# Antibody substitutions against ribonuclease VapC

The target was the bacterial ribonuclease VapC.

Target sequence: MVVDTSAVLAVLLGAPPAAALVEQLHAAVQPAVAAPTRTEILLVALVKLGEVGRNRAEQFLEQQVILTIPWDQALADAAADAFQRFGRGRHPAGLNFGDCFSYALARHFRVPLLFVGDDFSRTDLPSLR

Starting antibody Fv, numbered sequentially along each chain: VH: EVQLVQSGAEVKKPGESLRISCKGSGYTFTDLTIEWVRQMPGKGLEWMGDINPKTGIATYSPSFQGHVTISADKSISTAYLQWSSLKASDTAMYYCARPLNPYTSALGYWGQGTLVTVSS VL: DIVMTQTPLSLPVTPGEPASISCKSSQSILYAVMRALLNTWYLQKPGQSPQLLIYWVSKRASGVPDRFSGSGSGTDFTLKISRVEAEDVGVYYCQNVPDGRLTFGQGTKLEIK

In silico complex, binder last:
């Protein structure tokens, strides 16, 4: 299972879907994030909640045993192709820069994607629900 | 019970068009991808491409890009594999398949196969 | 391109004896954890569609006898049959997902001697 920034932040901020997201995360065999997605999670947590928020994000990733996937050229190119196909201003899915890493990882390994919102549901990725 | 039922065997000539079908039942058709796999006579399995039936978006193996079209009609729970112009080298068994569940790409359910014979 | 290489391609076996099939990916070790989770084995019996045997490296599909076991890590995977039975005849395929494509090995034809 690939975990998008939107899902992690929803849990950290206690947003309405948080309990359901944690339940789905616990059902996963091996939750994972792209290395760039880990950076985005930590930066957004820092900006929104300060150093305490960043520390909570790091603790969450560790406690949930979320694997960080290294980002090579093949995955970088896959993320660029994701924007070309589904990017904001190009397709109704409207993926932003950060979304493309989560999409590419899920597509590359054919694993489900955990997210909040509608963007990924308009791509070629199957939904968990 | 989950089933994938494919259309019957086809005998065609080079240059003719063909569309074969794969009807899914026993599950929510739009929840999982449909995969197409070719097996040439006496050969192994070859992935051709897939489709998300919910969005209609297909992905192709580079070997089949531009030669075949994968589509779906979710209103009748059916996926299609289509050629606009068949070649003799398209003679093969064609399988549709879907993942066992949403958490794996392992193909748990397979159609019975459609034999396509293309000869002059 | 990335290939899955199976050995042997032909495997004659005496009933009751063990059998072992190797599958190797041509990809680097970089994503070993993810690739191990994606390793899959199928059996195609004569005249039949392929059937799922093993997924997630070592998990048996429903109805698969416990004489079938999968193992491996990184780029090297193995299917073992502890005691071959006549009904195990057919072609065995490994599969992985190297780059979003489903990639099959060449197949191993298991036959009774």
């Amino acid at each position: 299972m690939v975990v998008d920034t939107s899902a992690v932040l929803a849990v950290l901020l206690g947003a309405p879907p948080a309990a359901a997201l944690v339940e789905q995360l616990h059902a996963a065999v091996q939750p994972a994030v792209a290395a760039p997605t880990r950076t985005e999670i930590l930066l957004v947590a820092l900006v929104k909640l300060g150093e305490v928020g960043r520390n909570r994000a790091e603790q969450f990733l560790e406690q949930q045993v979320i694997l960080t996937i290294p980002w090579d050229q093949a995955l970088a190119d896959a993320a660029a192709d994701a924007f070309q196909r589904f990017g904001r201003g190009r397709h109704p899915a409207g993926l932003n820069f950060g979304d493309c890493f989560s999409y590419a990882l899920a597509r590359h390994f054919r694993v489900p994607l955990l997210f909040v919102g509608d963007d990924f549901s308009r791509t070629d990725l199957p939904s968990l629900r | 019970e989950v089933q994938l039922v494919q259309s019957g065997a086809e005998v065609k000539k080079p240059g003719e068009s063909l569309r074969i079908s794969c009807k899914g039942s026993g599950y929510t058709f739009t929840d999982l991808t449909i995969e197409w796999v070719r097996q040439m006579p006496g050969k192994g399995l070859e992935w051709m491409g897939d489709i998300n039936p919910k969005t209609g978006i297909a992905t192709y193996s580079p070997s089949f890009q531009g030669h075949v079209t994968i589509s779906a009609d979710k209103s009748i729970s059916t996926a299609y594999l289509q050629w606009s112009s068949l070649k003799a080298s398209d003679t093969a068994m064609y399988y549709c398949a879907r993942p066992l569940n949403p958490y794996t790409s392992a193909l748990g359910y397979w159609g019975q196969g459609t034999l396509v014979t293309v000869s002059s | 391109d990335i290939v899955m290489t199976q050995t042997p391609l032909s495997l004659p076996v005496t009933p009751g004896e063990p059998a072992s099939i190797s599958c190797k990916s041509s990809q680097s070790i970089l994503y070993a954890v993810m690739r191990a989770l994606l390793n899959t084995w199928y059996l195609q019996k004569p005249g039949q569609s392929p059937q799922l045997l093993i997924y997630w490296v070592s998990k048996r599909a429903s109805g698969v006898p416990d004489r079938f076991s999968g193992s491996g890590s990184g780029t090297d995977f193995t299917l073992k049959i502890s005691r071959v039975e006549a009904e195990d005849v057919g072609v065995y395929y490994c599969q992985n997902v190297p780059d979003g494509r489903l990639t099959f090995g060449q197949g191993t034809k298991l036959e009774i001697k």

Every structure and binding outcome here came from computation rather than experiment.

Round 1. The first substitutions were heavy-chain Ser105→Lys / light-chain Leu38→Phe. The serine had rested against target Arg110, the leucine against target Phe109. Computed binding fell sharply, and the starting design was kept. The variant could not be placed reliably on the target. Lysine may have repelled Arg110, but neither change was tested alone.

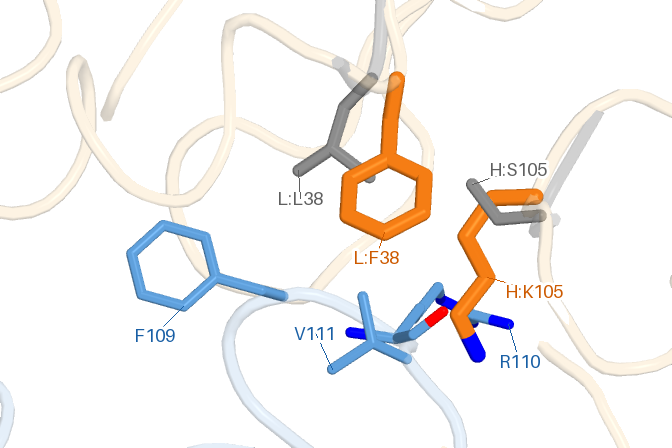
Light-chain Leu38→Phe / heavy-chain Ser105→Lys overlaid on the earlier pose, with old side chains gray, new ones orange, and target Phe109, Arg110 and Val111 blue. Throughout, dashed lines are the polar contacts of just the one model drawn; the description keeps to bonds found in a majority of the models.

Round 2. Next came heavy-chain Asp50→Gly / heavy-chain Tyr103→Arg / light-chain Asp99→Asn. Asp50 had formed salt bridges with target Arg107 and Arg110, Tyr103 had touched target Leu128, and Asp99 had grazed target His108. The variant scored about level with the start and was set aside. Arg103 met target Pro112 and Leu128, and Asn99 hydrogen-bonded to His108, perhaps offsetting the lost salt bridges.

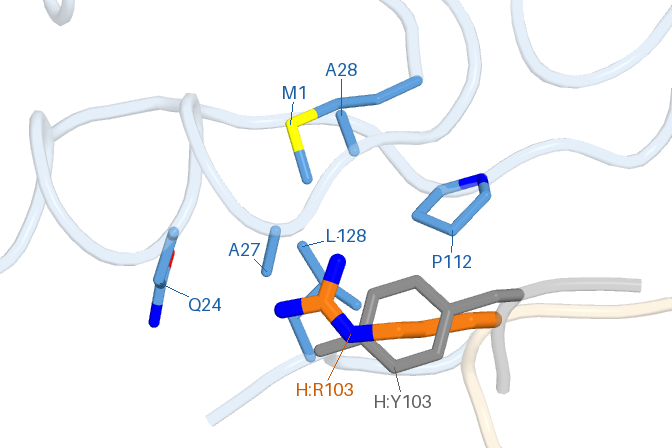
Heavy-chain Tyr103→Arg with target Pro112 and Leu128.

Round 3. This round combined heavy-chain Thr55→Ser / light-chain Val97→Thr / light-chain Asp99→Asn. Val97 had leaned on target Phe109 and Arg110, while Thr55 skimmed target residues 121–124 and Asp99 brushed target His108. The combination was predicted to diminish binding. Ser55 bonded to the target's Thr123 backbone, but Thr97 left Phe109, and light-chain Pro98 lost its backbone bond to His108. Those losses may have outweighed the gains.

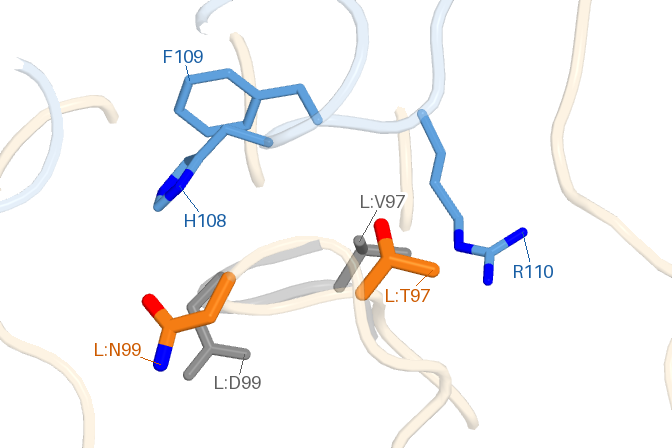
Light-chain Val97→Thr / Asp99→Asn beside target His108, Phe109 and Arg110.

Round 4. The starting design then received heavy-chain Ser105→Thr / light-chain Tyr31→Phe / light-chain Trp56→Asp. Tyr31 had nestled among target Ile69, Pro70, Asp72, Leu75 and Phe109, hydrogen-bonding to Pro70 and Asp72. Ser105 had touched target Arg110, and Trp56 target Val29. By the model, this variant was far less likely to bind. No dependable complex emerged, so the missing tyrosine hydroxyl and the new charge beside nonpolar Val29 were only suspects.

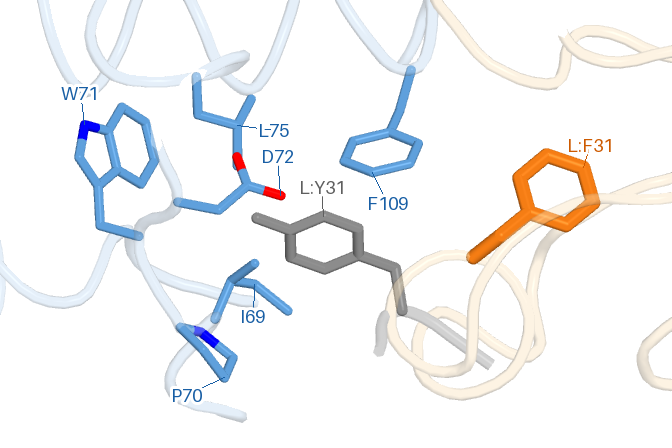
Light-chain Tyr31→Phe among target Ile69, Pro70, Asp72 and Phe109.

Round 5. The substitutions were heavy-chain Ile57→Val / heavy-chain Pro102→Phe / light-chain Arg35→Gln. Ile57 had contacted target Phe86, Thr123 and Asp124, Pro102 had scarcely reached target Pro112 and Leu128, and Arg35 had no consistent partner. Computed binding went up, making this the best design so far. Phe102 spread across target Pro112, Pro126, Ser127 and Leu128, while Val57 kept the same partners and Gln35 stayed unengaged. The ring's coverage of a largely nonpolar patch was a plausible explanation, though no variant isolated it.

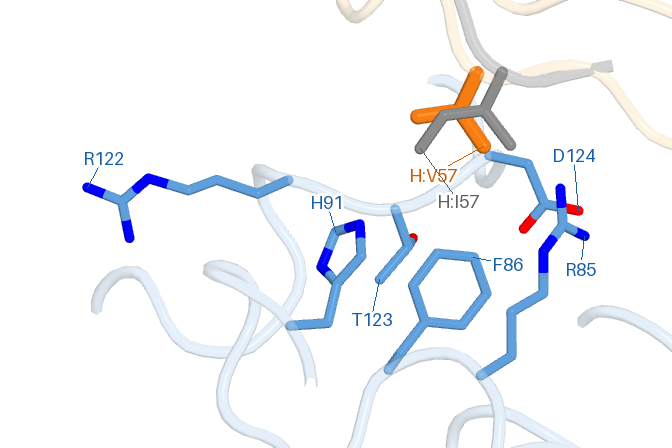
Heavy-chain Ile57→Val with target Phe86, Thr123 and Asp124.

Round 6. On that new background came heavy-chain Asp50→Arg / Asn52→Lys. Asp50 had paired with target Arg107 and Arg110, and Asn52 had hydrogen-bonded to the target backbone at Thr123 and Leu125. The variant scored far below the best design so far. Its placement was too uncertain to assign contacts, but two added positive charges near the target's arginines were probably repulsive.

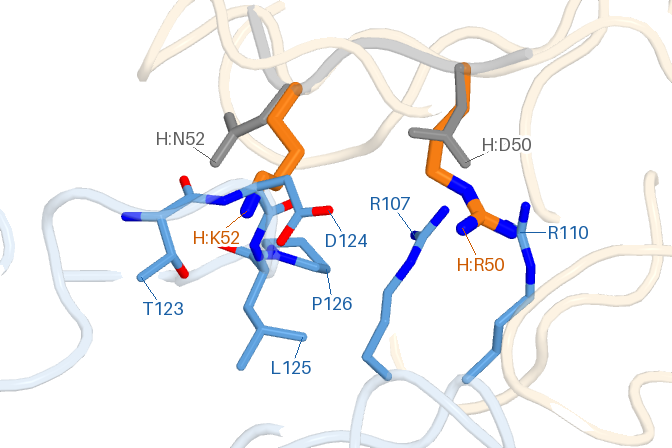
Heavy-chain Asp50→Arg / Asn52→Lys overlaid on the earlier pose, near target Arg107, Arg110 and Asp124.

Round 7. Two prolines entered through heavy-chain Thr33→Pro / light-chain Val33→Pro. The threonine had sat against target Pro126, the valine against target Leu67. The pair was expected to reduce affinity. The Leu67 contact survived, but the Pro126 contact faded and heavy-chain Lys54 lost a bond to the target's Arg129 backbone. Proline restricts the backbone and may have shifted the loops.

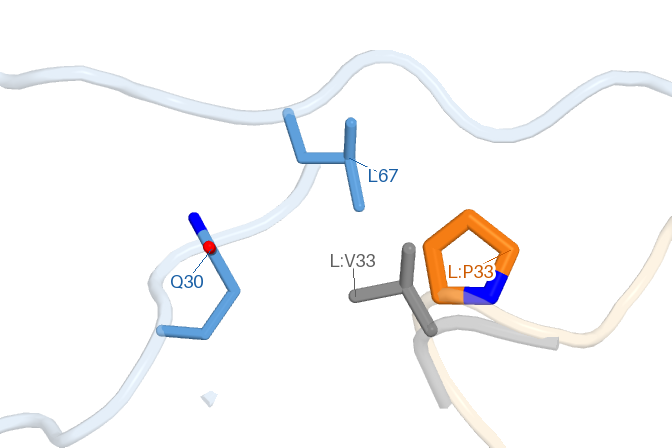
Light-chain Val33→Pro beside target Gln30 and Leu67.

Round 8. Heavy-chain Val57→Trp / light-chain Met34→Tyr introduced two aromatic side chains. Val57 had touched target Phe86, Thr123 and Asp124, and Met34 target Ile69 and Phe109. Computed binding went down. Tyr34 reached more of the target, including the Met1 backbone, while Trp57 exchanged Thr123 for target Arg85, which lost its bond to heavy-chain Ala58. The extra bulk may have disturbed the surrounding fit.

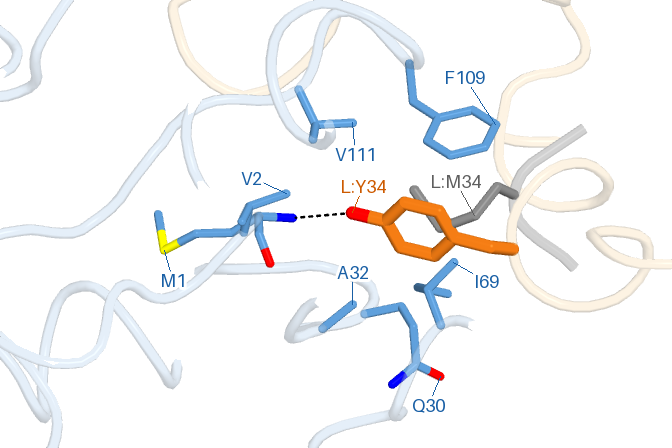
Light-chain Met34→Tyr with target Met1, Ile69, Phe109 and Val111.

Round 9. Light-chain Leu38→Gln replaced a side chain lying against target Phe109. Predicted binding hardly moved, and leucine stayed. Glutamine preserved the contact and added a hydrogen bond to the Phe109 backbone, which perhaps only repaid the cost of taking its amide out of water.

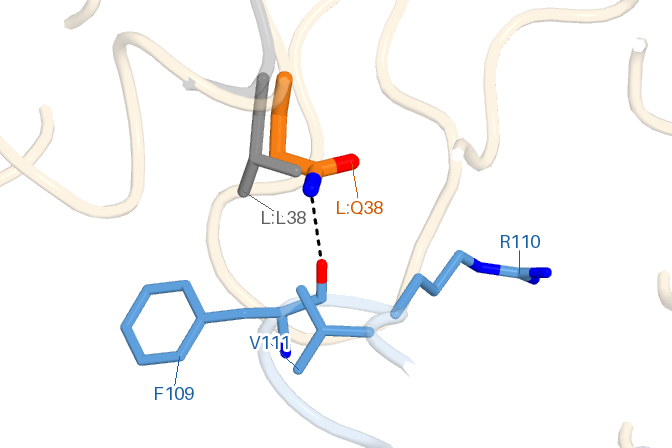
Light-chain Leu38→Gln near target Phe109, Arg110 and Val111.

Round 10. Heavy-chain Asn52→Val changed the residue that touched target Asp124 and bonded to the backbone on either side of it. The model rated this variant less likely to bind. Valine still met Asp124, but its side chain could form neither hydrogen bond, suggesting that the asparagine's amide mattered more than simply filling the space.

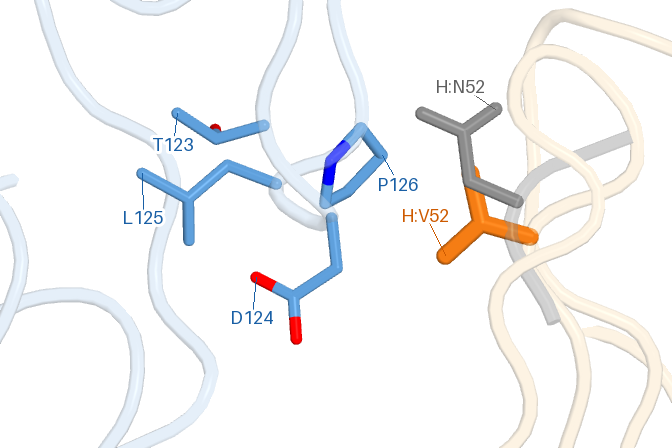
Heavy-chain Asn52→Val alongside target Thr123, Asp124 and Leu125.

Round 11. Light-chain Tyr31→His altered the ring that lay among target Ile69, Leu75 and Phe109 and bonded to target Pro70 and Asp72. It scored about the same as the best design so far and was not adopted. Histidine lost Asp72 but retained the three nonpolar partners and the Pro70 backbone bond, so the Asp72 bond appeared dispensable.

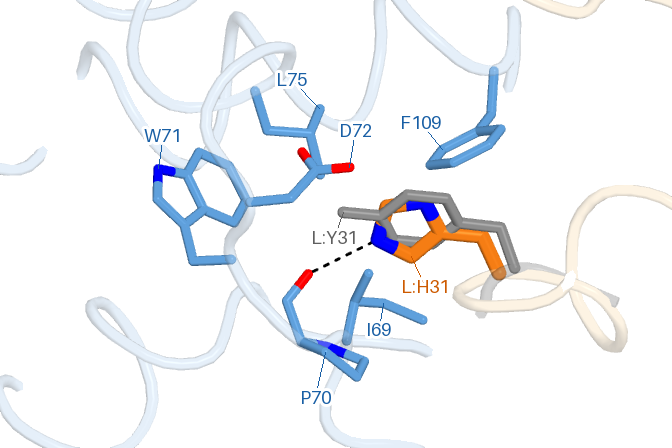
Light-chain Tyr31→His with target Ile69, Pro70, Asp72, Leu75 and Phe109.

Round 12. Heavy-chain Val57→Gln put a polar side chain where valine had met target Phe86, Thr123 and Asp124. Expected affinity was essentially unchanged, so valine remained. Glutamine reached the same three residues, as isoleucine had earlier. This partly polar site seemed to accept several kinds of moderately sized side chain.

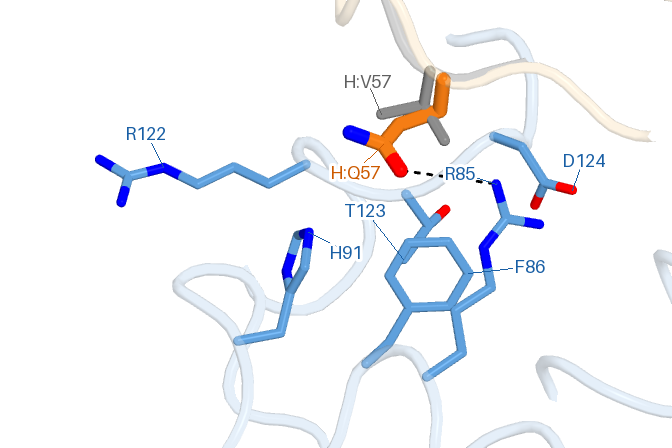
Heavy-chain Val57→Gln beside target Phe86, Thr123 and Asp124.

Round 13. Light-chain Tyr31→Ala returned to the tyrosine contacting target Ile69, Pro70, Asp72, Leu75 and Phe109. The substitution was predicted to diminish binding. Alanine made only glancing contact with Asp72 and Phe109. Together with the histidine result, this suggested that the patch needed a side chain large enough to cover it.

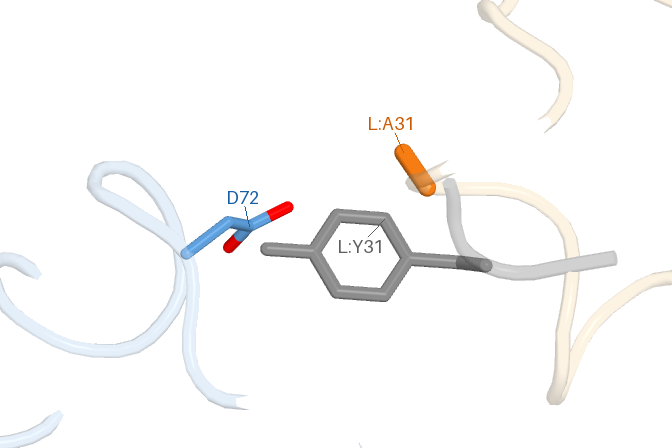
Light-chain Tyr31→Ala near target Asp72, with the earlier binder overlaid on the new pose.

Round 14. Light-chain Leu38→Phe / Pro98→Ser followed. Leu38 had touched target Phe109, and the Pro98 backbone had bonded to target His108. The pair scored below the best design so far. Phe38 added target Val111, while the His108 bond passed to light-chain Asp99. Elsewhere, bonds from heavy-chain Asn52 to target Thr123 and from light-chain Tyr31 to target Pro70 disappeared, hinting at a wider shift that either substitution could have caused.

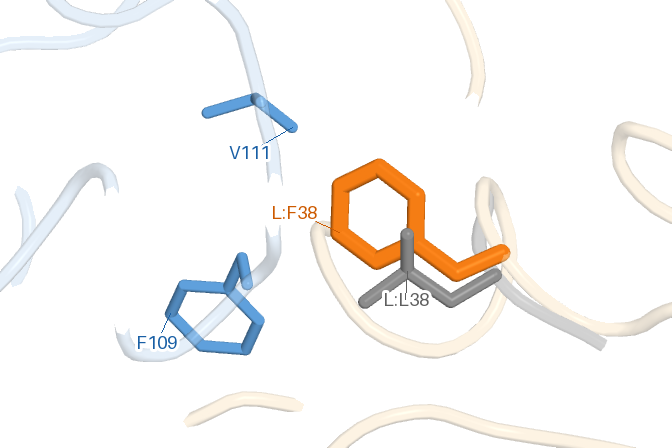
Light-chain Leu38→Phe with target Phe109 and Val111.

Round 15. Light-chain Gly100→Asn added a side chain where the backbone alone had bonded to target His108 and Arg110. Computed binding dropped. Asparagine kept those bonds and added others to target Arg107 and Arg110, but heavy-chain Thr33 and Val57 lost target Pro126 and Phe86, respectively. Making room for it may have loosened the heavy chain's fit.

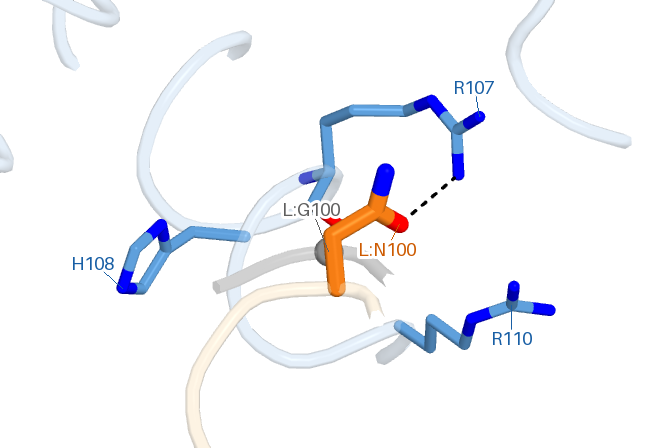
Light-chain Gly100→Asn among target Arg107, His108 and Arg110.

Round 16. Light-chain Asp99→Arg reversed the charge of a residue that had only brushed target His108. It was predicted to boost binding and was carried forward. Arginine settled against His108, although three other light-chain contacts lapsed. Its reach or charge may have helped, but the contact alone was an incomplete explanation, since asparagine had also made it in the combinations of rounds 2 and 3.

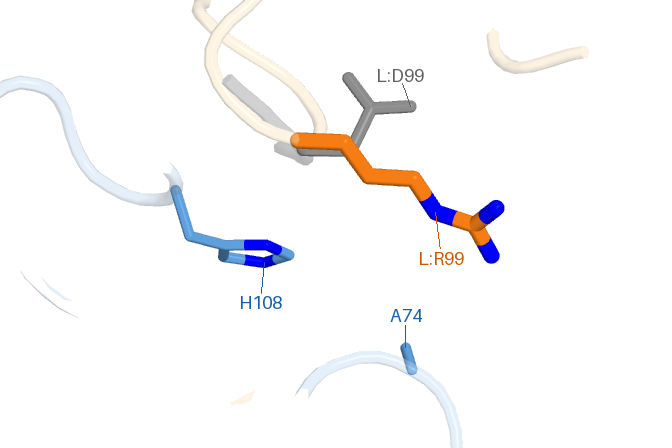
Light-chain Asp99→Arg with target Ala74 and His108.

Round 17. Heavy-chain Thr55→Ser / light-chain Val33→Gly trimmed two side chains. Thr55 had touched target Arg122 and bonded to the target's Thr123 backbone, while Val33 by then lay against target Gln30. The pair was expected to enhance affinity, and both were kept. Serine preserved the threonine's interactions, and glycine only skimmed target Gln30 and Leu67. The contacts did not explain the gain.

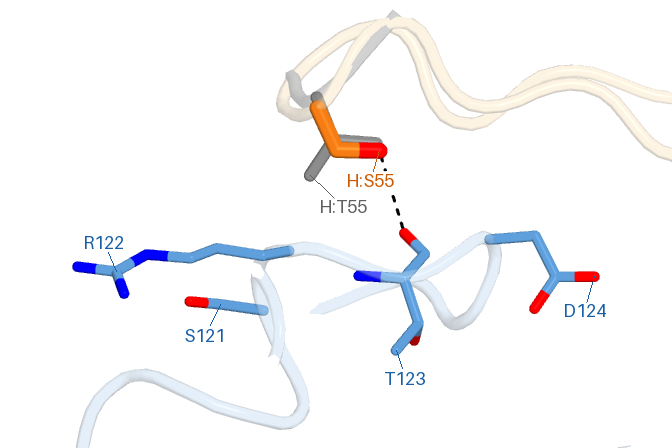
Heavy-chain Thr55→Ser beside target Arg122 and Thr123.

The round 17 design was the best overall and scored far above the start. It carried heavy-chain Thr55→Ser / Ile57→Val / Pro102→Phe and light-chain Val33→Gly / Arg35→Gln / Asp99→Arg.

Final sequence: VH: EVQLVQSGAEVKKPGESLRISCKGSGYTFTDLTIEWVRQMPGKGLEWMGDINPKSGVATYSPSFQGHVTISADKSISTAYLQWSSLKASDTAMYYCARPLNFYTSALGYWGQGTLVTVSS VL: DIVMTQTPLSLPVTPGEPASISCKSSQSILYAGMQALLNTWYLQKPGQSPQLLIYWVSKRASGVPDRFSGSGSGTDFTLKISRVEAEDVGVYYCQNVPRGRLTFGQGTKLEIK

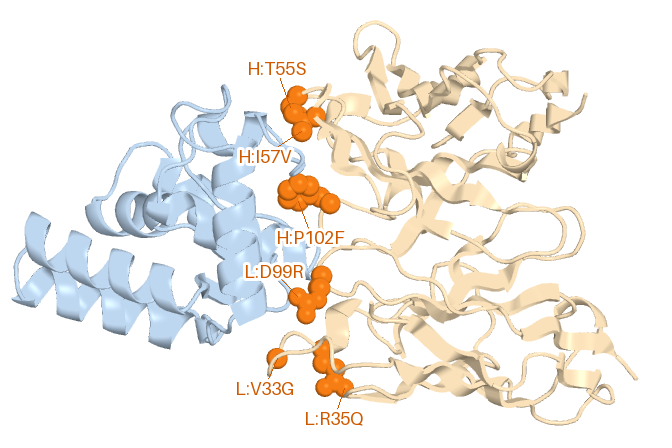
The final complex, with the target pale blue, the binder pale orange and side chains that differ from the start as orange spheres.

On the heavy chain, the predictions favored an amide at position 52 to hydrogen-bond with the target backbone at Thr123 and Leu125, and a moderately sized residue at 57. The best design also laid Phe102 over target Pro112, Pro126 and Leu128, although that gain came alongside other substitutions. Acidic heavy-chain Glu35 and Asp50 faced the target's Arg107 and Arg110 patch, with the loss of Asp50 tolerated in one combination.

On the light chain, they favored a tyrosine or histidine ring at 31 against target Ile69 and Phe109, leucine or glutamine at 38, arginine at 99 beside target His108, and glycine at 100. They disfavored combinations that put positive charge at heavy-chain 50, 52 or 105, proline at position 33 of both chains, or larger rings at heavy-chain 57 and light-chain 34 or 38. Extra contacts often brought no predicted benefit, so each needed weighing against what was lost elsewhere in the interface.